Client: The target is a phasin domain-containing protein from Sphingomonas.

Target sequence: MTDDNTASTAGQGQFHDRITEPARRAGEAMKASGEKMVEGGSTIGVRMIDQAEQNAREAFNAMREAAGAKDISEVMKIQGDYLREQSNRSMAQAREIGELIMQFGRDAVAPMKGGAGE

Starting minibinder: KKSRKEIQEEIDEIPDEFSEKVMKELEDFFEHIPHHLPKHFGHSHNPDDIFRNVKKIFAMMYKAFQKVNKEIEKAMEKVFRILIKAFKEEDE

Computed backbone of the complex, before any changes:
Amino acid sequence: MTDDNTASTAGQGQFHDRITEPARRAGEAMKASGEKMVEGGSTIGVRMIDQAEQNAREAFNAMREAAGAKDISEVMKIQGDYLREQSNRSMAQAREIGELIMQFGRDAVAPMKGGAGE
Amino acid sequence: KKSRKEIQEEIDEIPDEFSEKVMKELEDFFEHIPHHLPKHFGHSHNPDDIFRNVKKIFAMMYKAFQKVNKEIEKAMEKVFRILIKAFKEEDE
Repeated sequence: MTDDNTASTAGQGQFHDRITEPARRAGEAMKASGEKMVEGGSTIGVRMIDQAEQNAREAFNAMREAAGAKDISEVMKIQGDYLREQSNRSMAQAREIGELIMQFGRDAVAPMKGGAGE
Repeated sequence: KKSRKEIQEEIDEIPDEFSEKVMKELEDFFEHIPHHLPKHFGHSHNPDDIFRNVKKIFAMMYKAFQKVNKEIEKAMEKVFRILIKAFKEEDE
């Protein structure tokens, strides 16, 4: 029974099946439409899903901590910590996606510029 | 006034409601990607067309990503509102 904490595991598995697998299929569909461009776009799509999954996990962790709080001072600390961490995470996520977009653009046009010697 | 058990049950339901909304938004987005691709996507050798198509795809992805993050924010605001109200009622 204890090793069959299936409800929690099923929740993680359900997120994977309902979110991660459709994202992978969408990336493959984009690949079928434009091979080189889609490889980079598929990577960006997967990273966005990973980032959304991370955001949800951190929110759930903060919810569990807050539910166990003993007084309002502890709730406010957990809220403040979560907001600060989410703000930092959101900025790092935006930088990562921006860099991936820029790299994807460079990779998409690199074969056309290869004759220029760059 | 709600008991501690009732407050805990209310909070425990929020992750499930939130997860379903998030999953539905992401499923809808990824199922519709092929319909939003231009017919000539991947056949163009014009750099301007390539960048324009890339921008369109990322705009769609970013909007879906923003919707997911907004739902997360709503769920977190609801949890903290419930808890703060509960503790304030204890003090009064």

Consultant: Every structure and outcome here is a computed prediction, not a measurement.

Client: What happens with the binder mutations Glu20Asp, Ile72Asp and Phe87Tyr? Originally, Glu20 pairs with target Arg18, Ile72 touches target Asn55 and Ala56, and Phe87 covers target Lys70, Asp71, Ile72 and Val75.

Consultant: The variant comes out behind the start in the prediction, with no reliable placement on the target. Burying a charge at binder position 72 may hurt, but the three effects can't be separated.

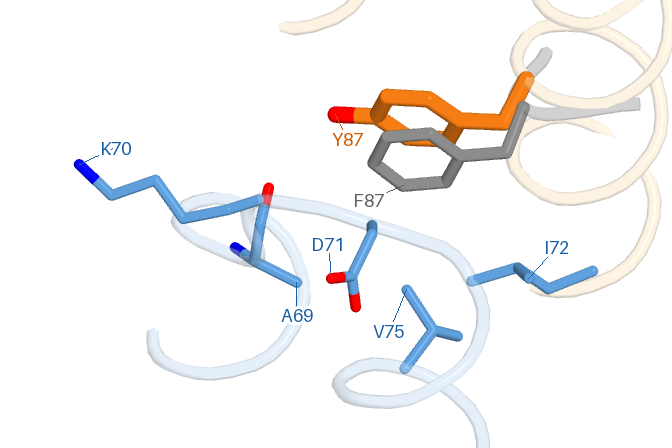
Phe87Tyr is overlaid on the earlier pose, with the old side chain gray, the new one orange and target residues, including Ile72 and Val75, blue. Each close-up shows one of several predicted models, with close polar atoms joined by dashes; the text counts only contacts that most of the models share.

Client: And Met23Leu, Ile72Thr and Leu83Tyr? Met23 meets target Gln14, Phe15, Arg18 and Ile19, while Leu83 meets target Ala66 and Val75.

Consultant: This also comes out behind, without a dependable pose. Both rounds make binder position 72 more polar, a possible shared cause.

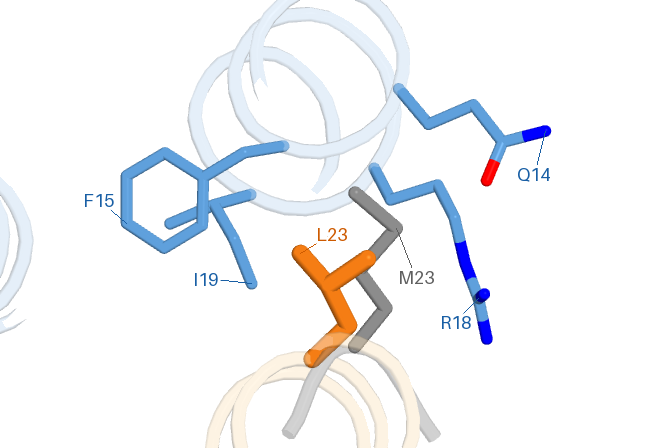
Met23Leu is shown beside target Gln14, Phe15, Arg18 and Ile19.

Client: What about Phe80Trp, where the binder's second helix touches target Ala66, Val75, Ile78 and Gln79?

Consultant: It comes out about level and isn't kept. Tryptophan reaches target Ile78, Gln79 and Tyr82, apparently trading one patch for another.

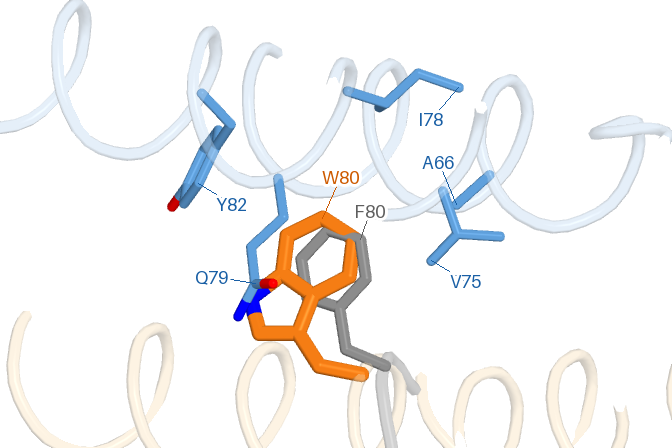
Phe80Trp appears with target Ala66, Val75, Ile78, Gln79 and Tyr82.

Client: In the first helix, Leu26 rests against target Ile19. How does Leu26Lys fare?

Consultant: The prediction is roughly unchanged, so leucine stays. Lysine finds no lasting partner and the binder shifts. A new contact between its Tyr62 and target Ile97 may offset contacts lost by its Met23.

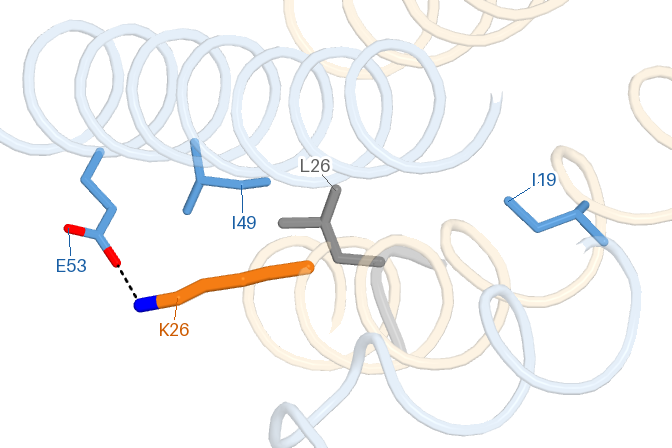
Leu26Lys is drawn with target Ile19, Ile49 and Glu53.

Client: Does Phe58Gln matter? That ring lies against target Ile44 and Phe104.

Consultant: It comes out about even and is set aside. Glutamine touches target Ile101 instead; the contacts don't explain why losing the ring costs so little.

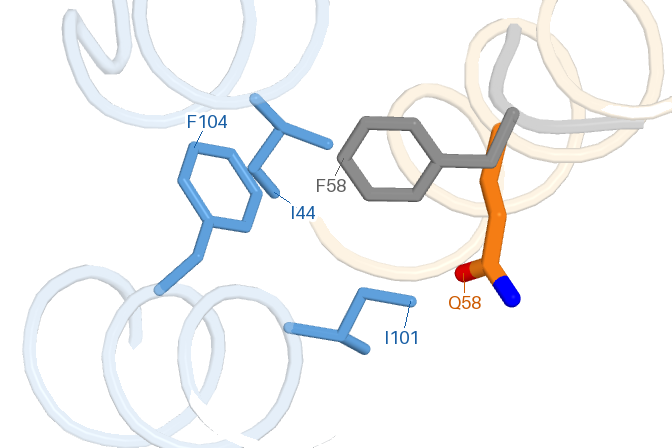
Phe58Gln sits near target Ile44, Ile101 and Phe104.

Client: What about Phe87Asn, replacing the ring over the target's Lys70 and Asp71 loop and neighbouring Ile72 and Val75?

Consultant: That comes out behind, with no trustworthy pose. A small polar amide probably can't replace the ring's broad packing.

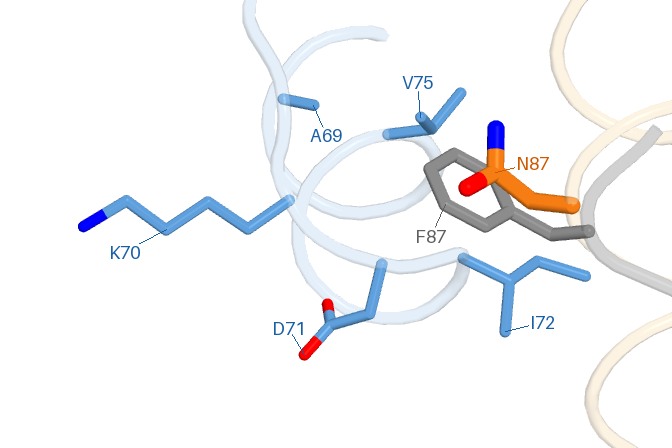
Phe87Asn is shown with target Ala69 through Ile72 and Val75.

Client: Pro15, in the first helix, touches target Phe60. What does Pro15Glu do?

Consultant: It comes out far ahead in the prediction and becomes the working design. Glu15 keeps that contact and forms a salt bridge with target Arg64, which binder Asp12 and Ile11 now engage too. Charge pairing likely helps, and removing proline may steady the helix.

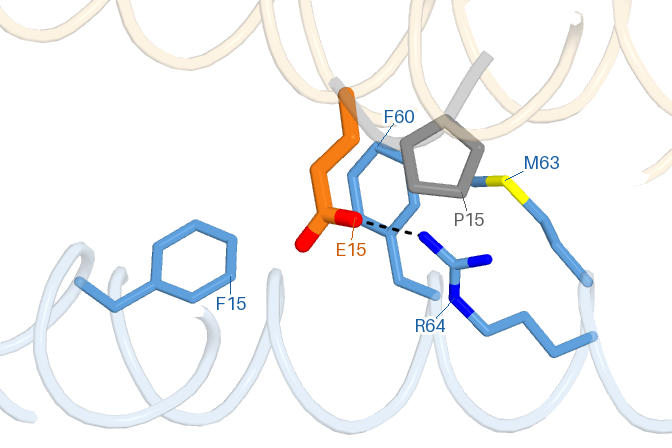
Pro15Glu appears beside target Phe15, Phe60, Met63 and Arg64.

Client: How about Glu15Arg, Phe65Met and Phe87Ala? These alter that salt bridge, the ring against target Met48, Gln51 and Ala52, and the ring at the target's loop.

Consultant: Together they come out far behind. Both salt bridges to target Arg64 vanish, Met65 retains only target Met48, and Ala87 only target Ile72. Charge repulsion and reduced packing could both contribute.

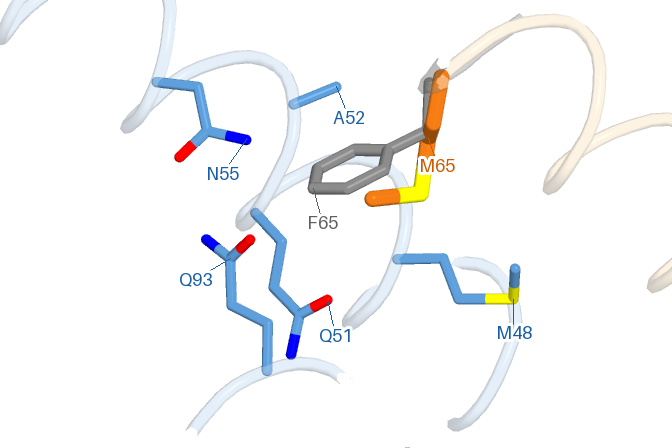
Phe65Met is drawn among target Met48, Gln51, Ala52, Asn55 and Gln93.

Client: And Gln8Leu, Phe80Trp and Asp91Glu? Gln8 grazes target Arg64 and Ala67, Phe80 touches target Ala66, Val75 and Gln79, and Asp91 has no regular partner.

Consultant: This set comes out ahead, and all three carry forward. Leu8 settles against target Arg64 and Ala67, Trp80 touches target Val75 and Gln79, and Glu91 stays free. Leucine's packing is a plausible reason, since Phe80Trp alone is level earlier, but no round isolates it.

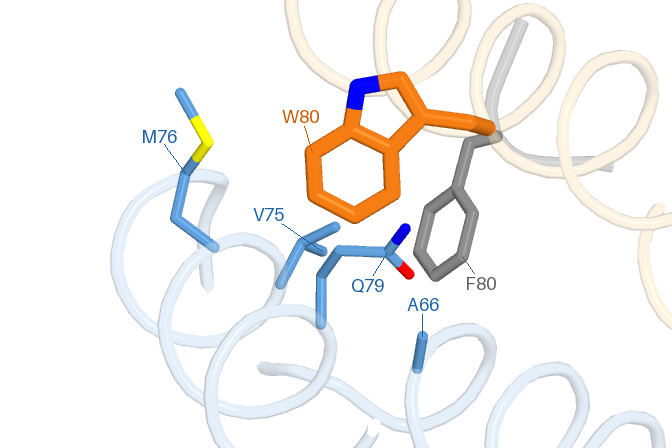
Phe80Trp is shown against target Ala66, Val75, Met76 and Gln79.

Client: Val22, in the first helix, contacts target Ile19. What follows from Val22Phe?

Consultant: It comes out ahead and joins the working design. The ring spans target Ile19 and Ala23, probably filling more nonpolar space. The pose shifts, pairing binder Asp16 with target Arg18, while binder Met23 and Leu26 leave target Ile19.

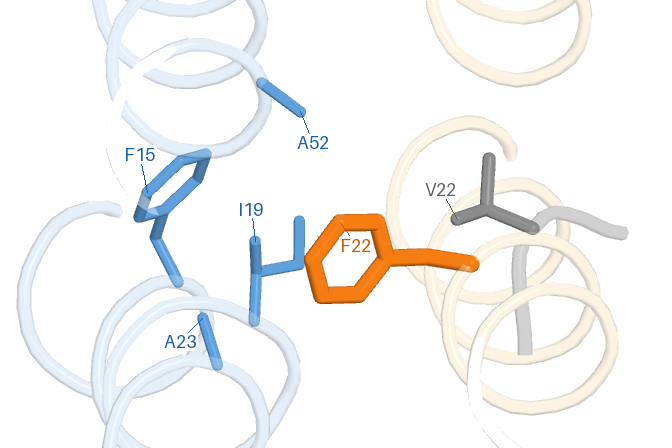
Val22Phe appears among target Phe15, Ile19, Ala23 and Ala52.

Client: What about Phe65Tyr, at the ring facing target Met48, Gln51 and Ala52?

Consultant: The two come out about level, so phenylalanine stays. Tyrosine gains a hydrogen bond to target Gln93 but loses target Met48, perhaps an even exchange.

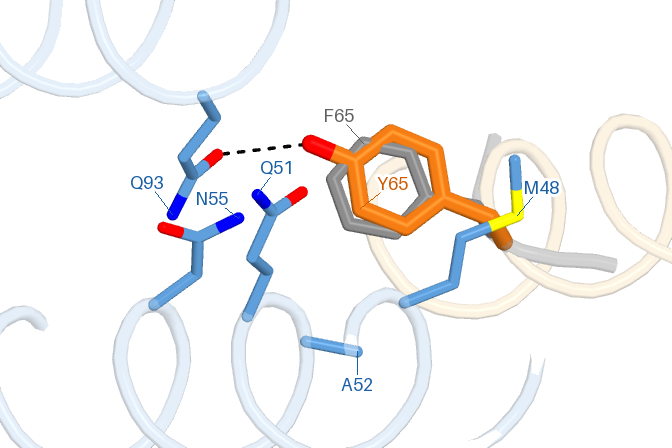
Phe65Tyr is drawn with target Met48, Gln51, Ala52 and Gln93.

Client: Val79, in the second helix, leans on target Met63. How does Val79Lys do?

Consultant: Far behind is where it comes out, with no credible bound arrangement. The likely problem is a charge pressed against nonpolar methionine.

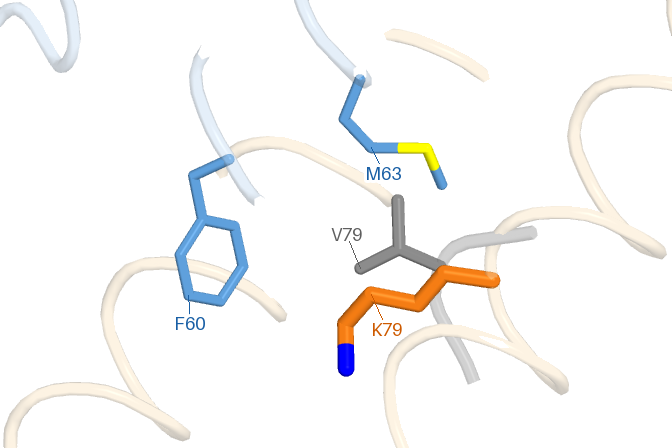
Val79Lys is shown near target Phe60 and Met63.

Client: And Ile72Leu, where the binder meets target Asn55 and Ala56?

Consultant: It is essentially a tie, and isoleucine stays. Leucine keeps both contacts, suggesting that a similarly sized hydrophobic side chain suffices.

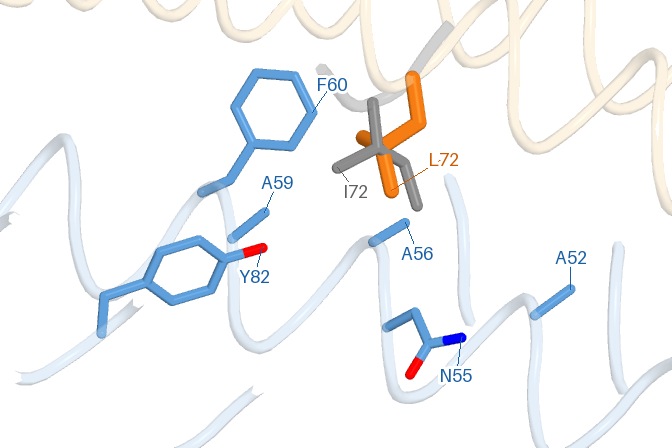
Ile72Leu sits among target residues including Asn55, Ala56 and Ala59.

Client: What of Glu15Pro, Phe18Ile and Phe41His? Glu15 pairs with target Arg64, Phe18 touches target Ile19, Ala56 and Phe60, and Phe41, in the binder's loop, touches target Met37 and Val38.

Consultant: They come out far behind in the prediction. The binder moves, Pro15 touches target Phe60 and Met63 without the salt bridge, and neither Ile18 nor His41 holds a contact. Any of these losses could matter.

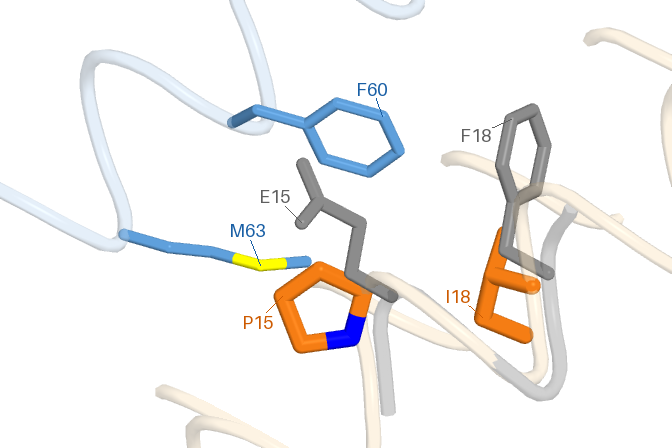
Glu15Pro and Phe18Ile appear near target Phe60 and Met63, with the old binder overlaid on the new pose.

Client: What if Phe18Tyr alone changes that ring against target Ile19, Ala56 and Phe60?

Consultant: It comes out behind. Tyrosine keeps target Ala56 and Phe60 but loses Ile19, so its hydroxyl may fit this nonpolar pocket poorly.

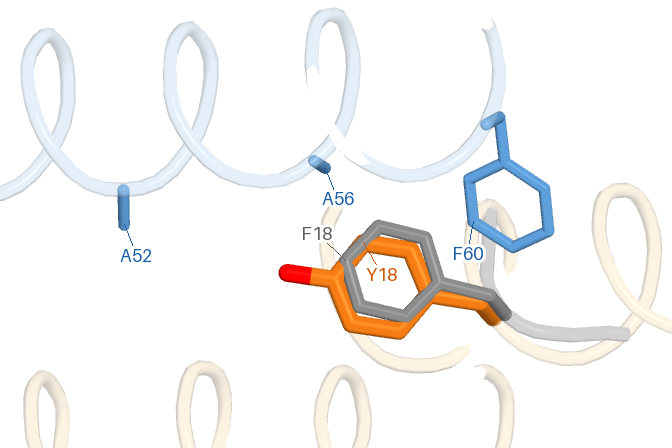
Phe18Tyr is shown by target Ala52, Ala56 and Phe60, with the old binder overlaid on the new pose.

Client: How about Asp16Lys, Arg52Lys and Ile72Phe? Asp16 pairs with target Arg18, Arg52 has no consistent contact, and Ile72 still meets target Asn55 and Ala56.

Consultant: The combination comes out behind. Lys16 loses the pairing, Phe72 touches target Ala56 and Ala59, and binder Phe18 loses its partners as the pose shifts. Charge reversal or crowding by the ring may be responsible.

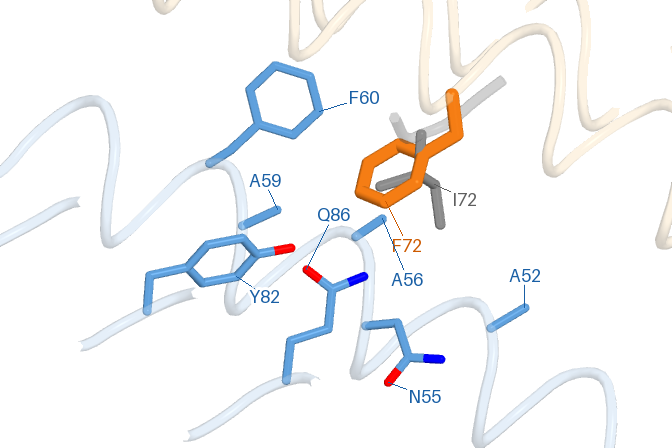
Ile72Phe is drawn among target residues including Asn55, Ala56 and Ala59.

Client: And Asp16Ala, Phe18Glu and Ile50Met? These change the partner of target Arg18, the ring by target Ile19, Ala56 and Phe60, and a contact with target Met37.

Consultant: This round comes out far behind. Ala16 disengages, Glu18 retains only target Phe60, and Met50 still touches target Met37. Losing a salt bridge while putting charge in a nonpolar pocket probably explains it.

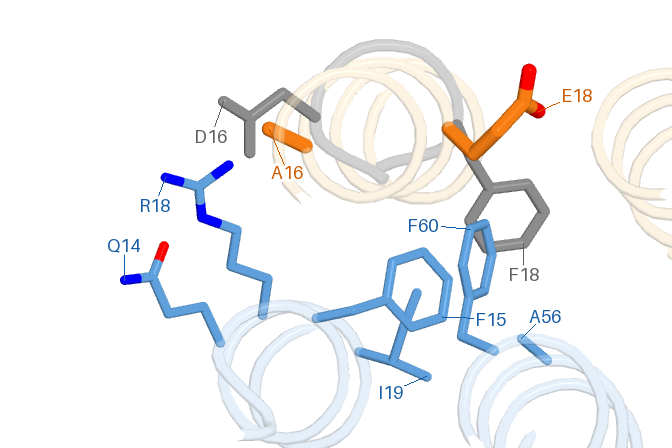
Phe18Glu and Asp16Ala appear with target residues including Arg18, Ile19, Ala56 and Phe60.

Client: Which design is best overall?

Consultant: The one carrying Gln8Leu, Pro15Glu, Val22Phe, Phe80Trp and Asp91Glu. It comes out far ahead of the start, with a confidently predicted interface.

Final sequence: KKSRKEILEEIDEIEDEFSEKFMKELEDFFEHIPHHLPKHFGHSHNPDDIFRNVKKIFAMMYKAFQKVNKEIEKAMEKVWRILIKAFKEEEE

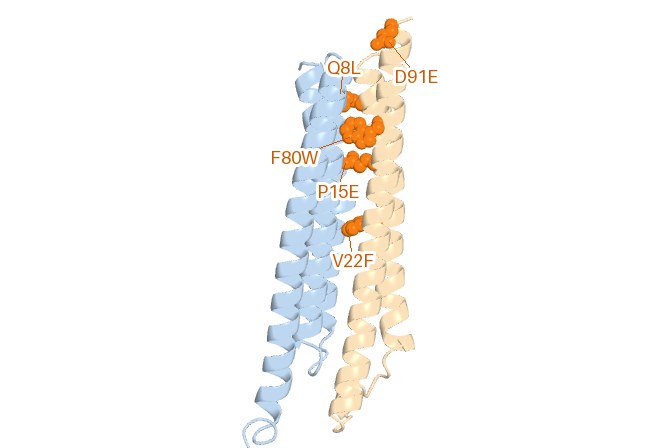
The final complex shows the target in pale blue, the binder in pale orange and side chains differing from the start as orange spheres.

Client: So what does this target want from a binder?

Consultant: The predictions favor a long hydrophobic face across two helices, with acidic partners for the target's arginines. On the binder's first helix, that means Glu15 and Asp12 toward target Arg64, Asp16 toward target Arg18, phenylalanines at 18 and 22, and possibly leucine at 8.

On the second, they favor nonpolar Val79 against target Met63, Phe87 at the target's loop, and isoleucine or leucine at 72. Binder positions 65 and 80 accept alternative aromatics, while 26 and 58 tolerate the polar replacements tried in the starting design.

They disfavor lysine at binder position 79, asparagine at 87, proline at 15 and even tyrosine at 18. Less certainly, since the evidence comes from combined mutations, they argue against positive charges facing the target's arginines and acidic side chains at binder positions 18 and 72.